Side-chain swaps in a minibinder against a winged helix-turn-helix regulator

The target is a winged helix-turn-helix transcriptional regulator from Amycolatopsis.

Target sequence: MTNKPDDLLGYVYEWLADQLTERIKSGDLPPMAPLPAERNLAAAYGVSLGTARHATRVLRKRGLVITVRSKGTYVAPQEPDQQ

Starting binder: DEEDEEEEEEEDTEEGEELFQANILVIRYLLRVFRRQPRMTATQRRLARRMAALLRALAVADDRQRRRVRRRMYRFLDRNMDDLQREHQAILNQ

All structures and binding effects described here are computed predictions, not laboratory measurements.

The first candidate, L19I in the binder's helix 2, leaves predicted binding essentially unchanged. Leucine only grazes the target's R60 and T67, and isoleucine sits more snugly against both. Nearby, binder R32 gains a salt bridge to target E79, while binder L25 loses target P77 and E79. The gains and losses may cancel, and the starting design remains the template.

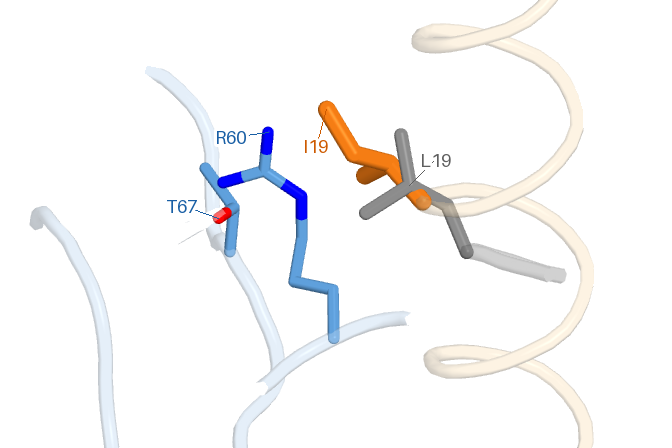
L19I beside target R60 and T67, with the old side chain gray, the new one orange and target residues blue. Each close-up shows one of several predicted models, with close polar atoms joined by dashes; the discussion ignores those that don't recur across predictions.

With D78E, in helix 4, predicted binding is improved. The aspartate hydrogen-bonds to S70 in a target loop. Glutamate keeps that bond and also packs against S70 and K71, so its extra methylene probably lets the same charge settle more closely against this basic loop. This candidate becomes the template.

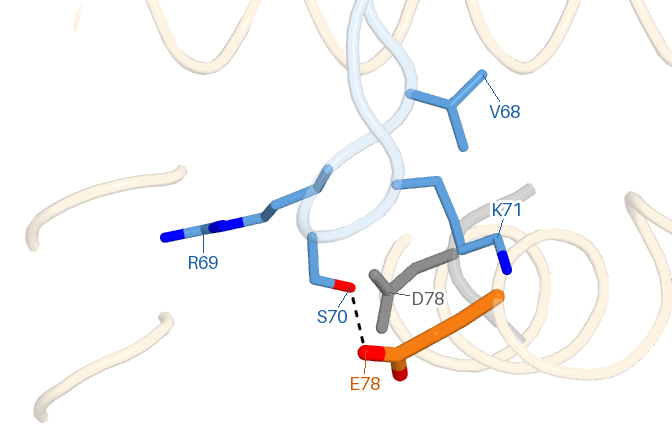
D78E with target V68, R69, S70 and K71.

L19F makes no real difference to predicted binding. The helix 2 leucine rests on target T67 in this template, and phenylalanine does the same. The larger ring finds no further partner, and the swap is dropped.

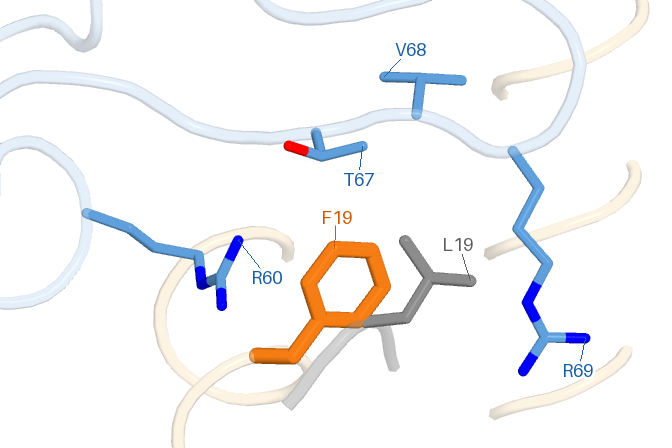
L19F with target R60, T67, V68 and R69.

M81Q, in helix 4, makes the binder far less likely to bind, by the model. Methionine lies on a hydrophobic patch formed by the target's M32, V68 and Y74, and with glutamine there is no reliable docked structure to inspect. The side chains are similar in length, so the likely problem is burying a polar amide against that surface. M81 stays.

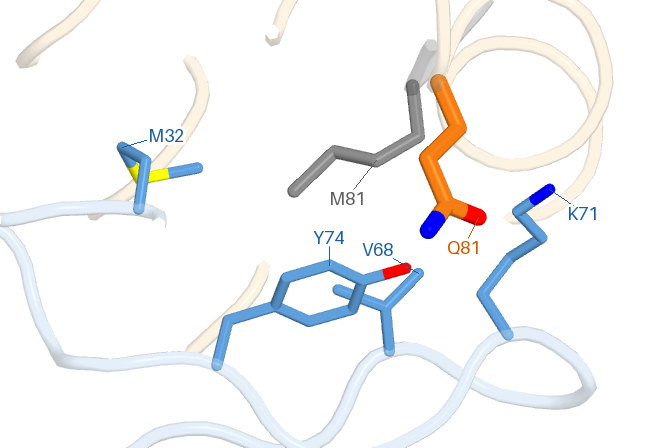
M81Q laid onto the earlier design's pose, with target M32, V68, K71 and Y74.

A22F is expected to reduce affinity sharply. The helix 2 alanine sits against I66 on a target strand, and the phenylalanine version cannot be placed on the target with confidence. Presumably the helix passes so close here that a ring has nowhere to go. The template keeps alanine.

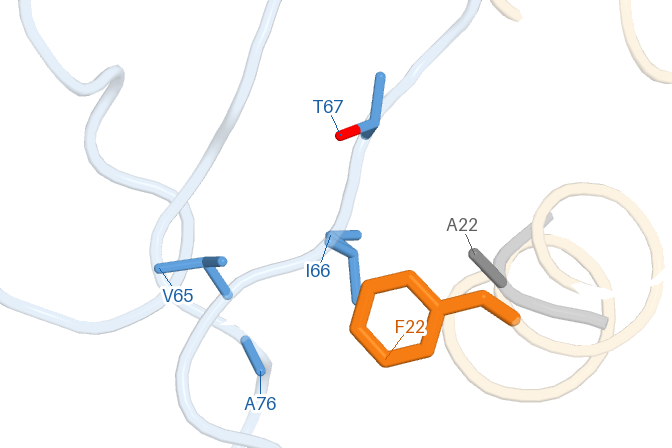
A22F laid onto the earlier design's pose, with target V65, I66, T67 and A76.

Predicted binding is about the same after R32G, farther along helix 2. Arginine leans on target P80, whereas glycine makes no lasting contact. Binder Y29 picks up target P31, and binder L19 lets go of T67. The arginine's contact appears dispensable, but removing it brings no advantage, so it stays.

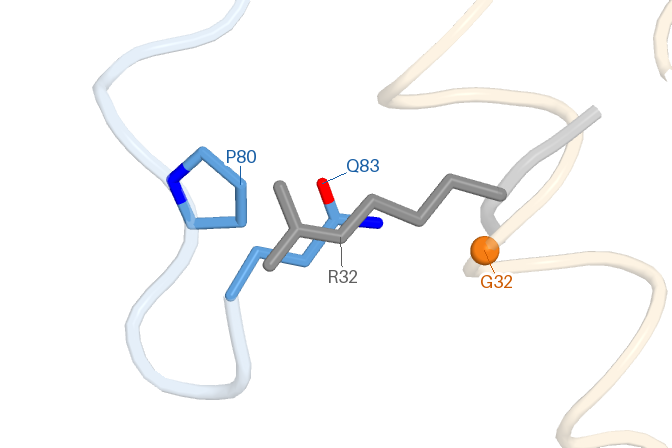
R32G with target P80 and Q83.

L25V also leaves predicted binding where it was. This helix 2 leucine packs against target P77, which the shorter valine only just reaches. Close packing at this particular spot seems to matter little, and the template is unaltered.

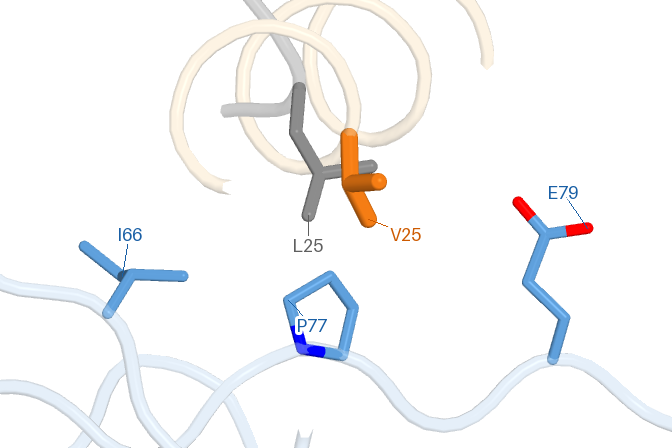
L25V with target I66, P77 and E79.

The E18A candidate is predicted to bind much more tightly. In helix 2, the glutamate just brushes target R60, and alanine is similarly light on R60 and K61. The larger changes are elsewhere: binder E7 forms a salt bridge with target R69, E15 meets target K61, and A22 moves from target I66 to G63, while binder L19 and V26 lose T67 and M32, respectively.

Position 18's own contacts do not explain the gain, and losing an acid beside basic residues would not usually help. A small, helix-favoring side chain may let helix 2 seat itself better. E18A is carried into the template.

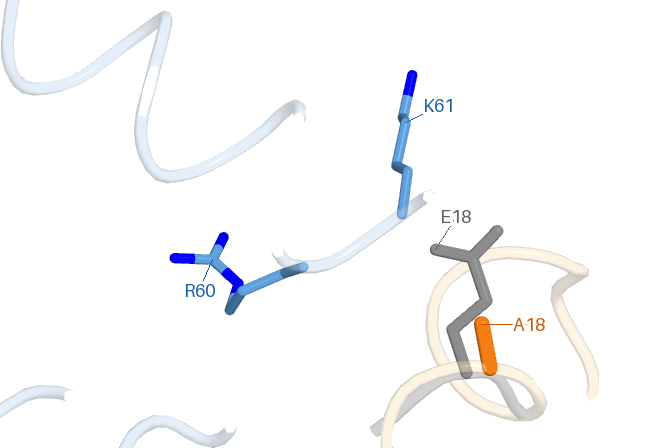
E18A with target R60 and K61, the old binder laid onto the new pose.

Reversing a helix 2 charge with E15R reduces predicted binding. Glutamate lies against target K61, but arginine finds no stable partner, plausibly because R57, R60 and K61 make this face of the target's helix positive. The salt bridge from binder E7 to target R69 also disappears, and a new hydrogen bond from the binder's own Y74 to the R69 backbone does not make up the difference. E15 is retained.

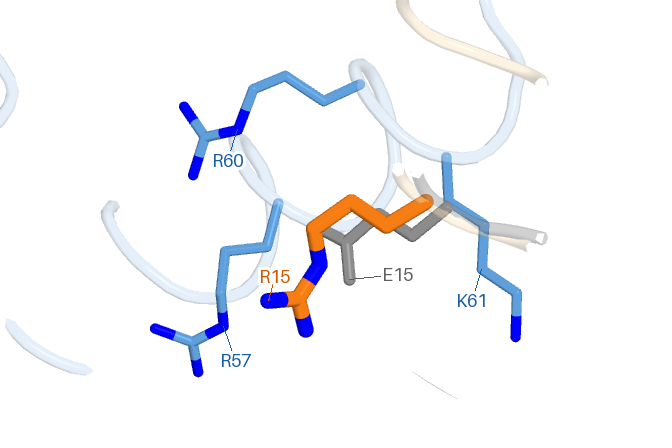
E15R with target R57, R60 and K61.

After Y29L, in helix 2, the design is predicted to bind far more weakly. Tyrosine spans the target's P31, M32 and P77. Leucine keeps P77 but trades the other two for E79, and the binder shifts. New salt bridges form, yet binder E15, A22 and N23 lose their hold on target K61, G63 and I66. The broad ring probably fixes the helix's position by bridging two loops, so tyrosine stays.

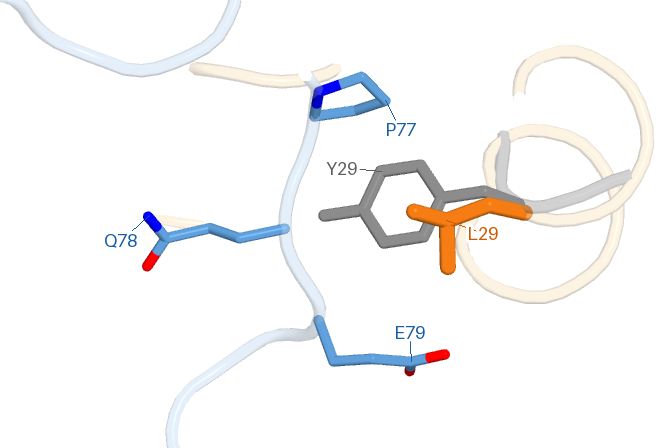
Y29L with target P77, Q78 and E79, the old binder laid onto the new pose.

L19Q is expected to enhance affinity. Leucine makes only glancing contact with target R60, V65, I66 and T67. Glutamine hydrogen-bonds to the backbone of R60, V65 and T67 and packs against R60, which binder E15 now touches too. An amide can both donate and accept hydrogen bonds, so it likely satisfies exposed backbone groups that leucine, isoleucine and phenylalanine cannot. The template now carries Q19 along with A18 and E78.

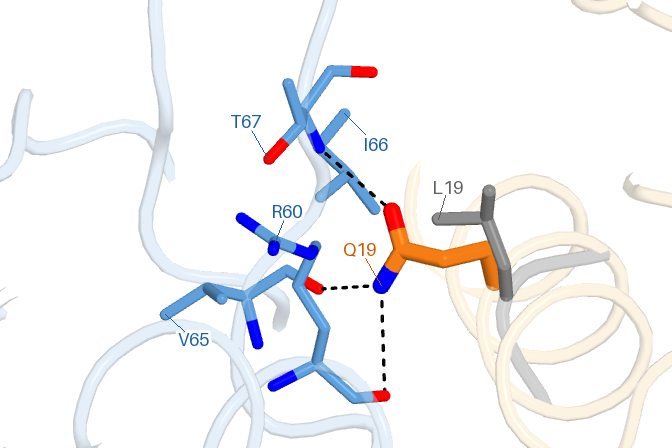
L19Q with target R60, V65, I66 and T67.

R32N has no appreciable effect on predicted binding. By now the helix 2 arginine has no persistent contact with the target, and asparagine makes none either. The position seems to lie outside the working interface, and the swap is not kept.

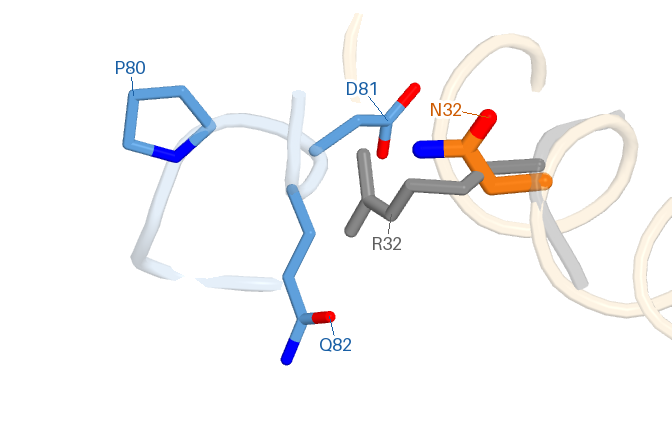
R32N with target P80, D81 and Q82.

With Y29F, the binder is about as likely to bind, by the model. Phenylalanine preserves tyrosine's packing on target P31 and P77 and adds M32. Set beside the leucine result, this suggests that the aromatic ring matters and the hydroxyl does not. The template keeps tyrosine.

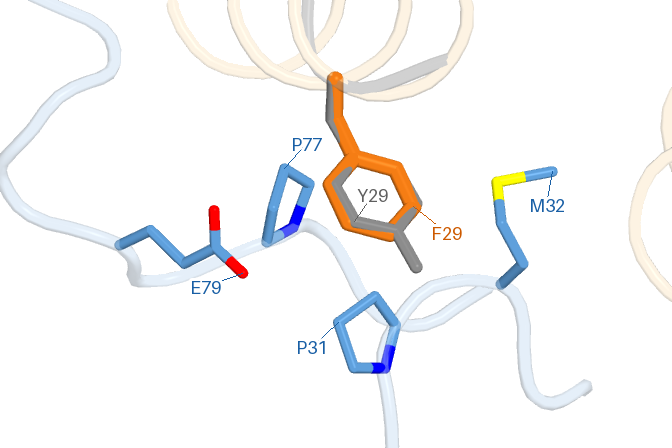
Y29F with target P31, M32, P77 and E79.

M81W leaves predicted affinity roughly level. Tryptophan covers the same target M32, V68 and Y74 as methionine and extends to I66 and K71, while binder D82 loses its packing on K71. The patch under helix 4 apparently accepts a much larger side chain if it is hydrophobic, but does not reward the bulk. Methionine remains.

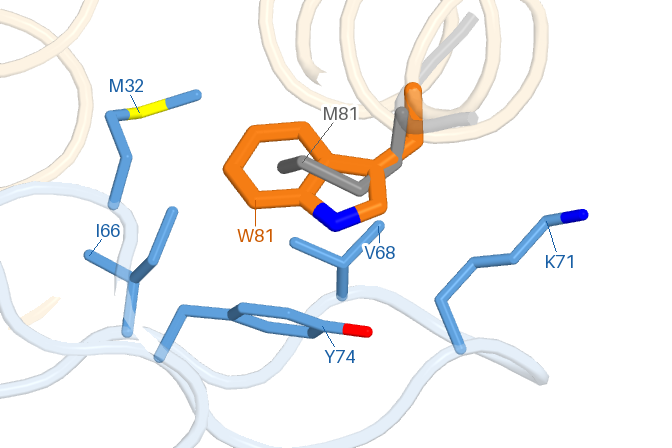
M81W with target M32, I66, V68, K71 and Y74.

For E6K, in helix 1, predicted binding is unchanged. Glutamate hardly reaches target R69, and lysine has no regular contact, with only minor repacking around target V68 and R69. Unlike position 15, this one is probably too peripheral for charge to matter. The swap is set aside.

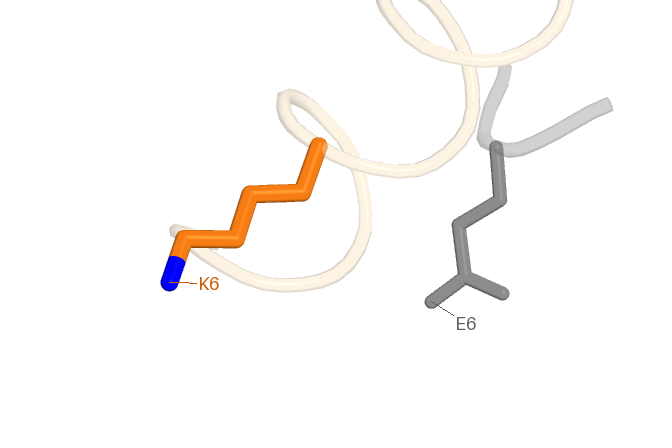
E6K, with the old binder laid onto the new pose and no target residue near enough to draw.

Q85M, in helix 4, neither improves nor reduces predicted binding noticeably. Glutamine packs on target M32 and Y74 and hydrogen-bonds to the M32 backbone. Methionine gives up the bond but keeps the packing, and binder V26 and Y29 gain contact with M32. Added hydrophobic contact may offset the lost bond. Q85 stays in the template.

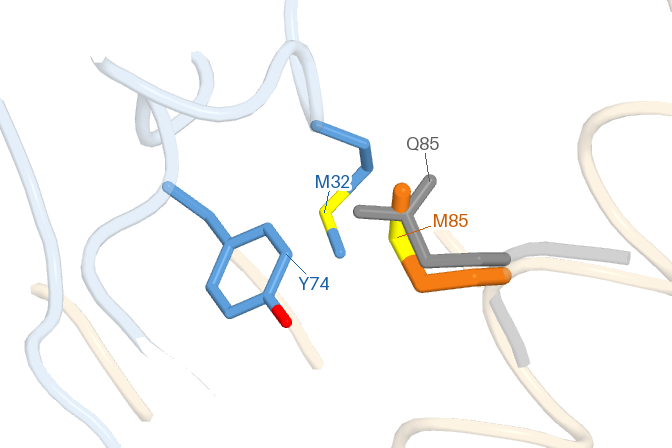
Q85M with target M32 and Y74.

The R32L candidate is predicted to bind about as tightly as the template. Neither arginine nor leucine engages the target consistently from this part of helix 2, in keeping with the indifference to glycine and asparagine. It is not adopted.

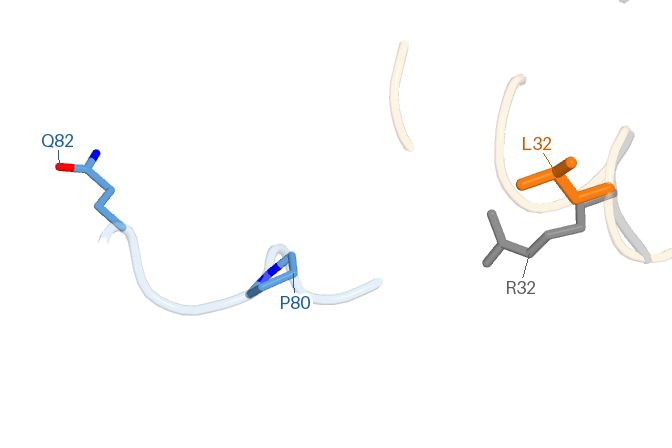
R32L with target P80 and Q82.

E7V leaves predicted binding much as before. Although this helix 1 glutamate pairs with target R69 in some earlier structures, it has no stable contact in the current template, and neither does valine. That intermittent salt bridge seems unnecessary, and the template stands.

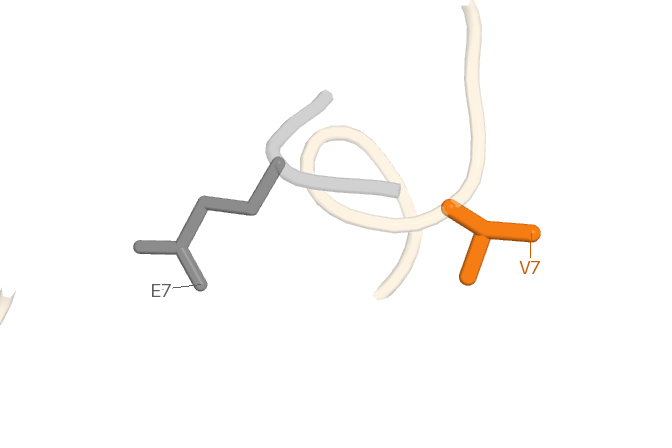
E7V, with the old binder laid onto the new pose and no target residue near enough to draw.

N23V, in helix 2, is expected to leave affinity about the same. Asparagine skims target I66, whereas valine packs against it, and target K71 exchanges packing with binder D82 for M81. The new hydrophobic contact may be too small to count, and N23 stays.

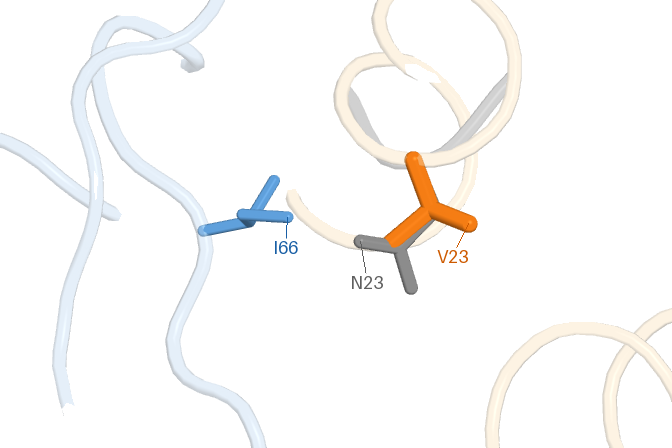
N23V with target I66.

The best design overall is the template carrying E18A, L19Q and D78E. It is predicted to bind much more tightly than the starting binder, and its interface is modelled with confidence.

Final binder: DEEDEEEEEEEDTEEGEAQFQANILVIRYLLRVFRRQPRMTATQRRLARRMAALLRALAVADDRQRRRVRRRMYRFLERNMDDLQREHQAILNQ

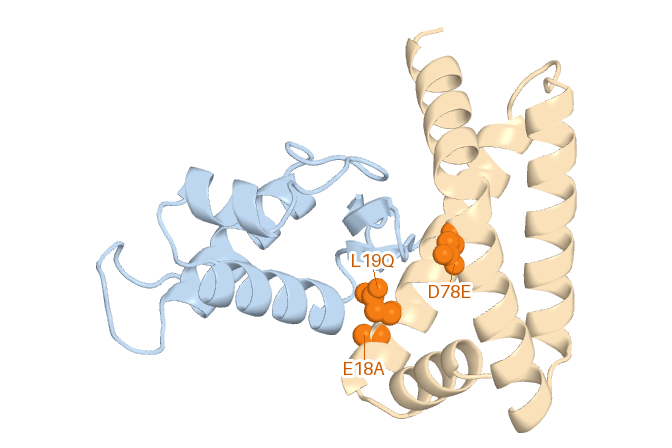
The final complex, with the target pale blue, the binder pale orange and side chains that differ from the start shown as orange spheres.

The predictions favor a binder that covers the target's hydrophobic surface with helices 2 and 4. Binder position 81 needs a hydrophobic side chain, methionine or tryptophan, over target M32, V68 and Y74. Position 29 needs an aromatic ring across target P31 and P77. Binder V26 and L30 add packing on target I66, A76, P77 and M32, and H88 also meets M32, though none of these was varied. Binder position 85 accepts glutamine or methionine against M32 and Y74.

Along helix 2, the predictions favor alanine at 18 and 22, where the binder passes target K61 and G63, and glutamine at 19 to hydrogen-bond with the backbone of target R60, V65 and T67. Acids suit the target's basic edges: E15 forms a salt bridge with R60, the untested D82 forms one with K71, and glutamate is preferred to aspartate at 78, beside the R69 to K71 loop.

The things to avoid, by these predictions, are a polar amide at binder position 81, a bulky ring at 22, loss of the ring at 29 and a positive charge at 15. Positions 6, 7, 23, 25 and 32 tolerate the swaps tried, with little predicted gain or loss.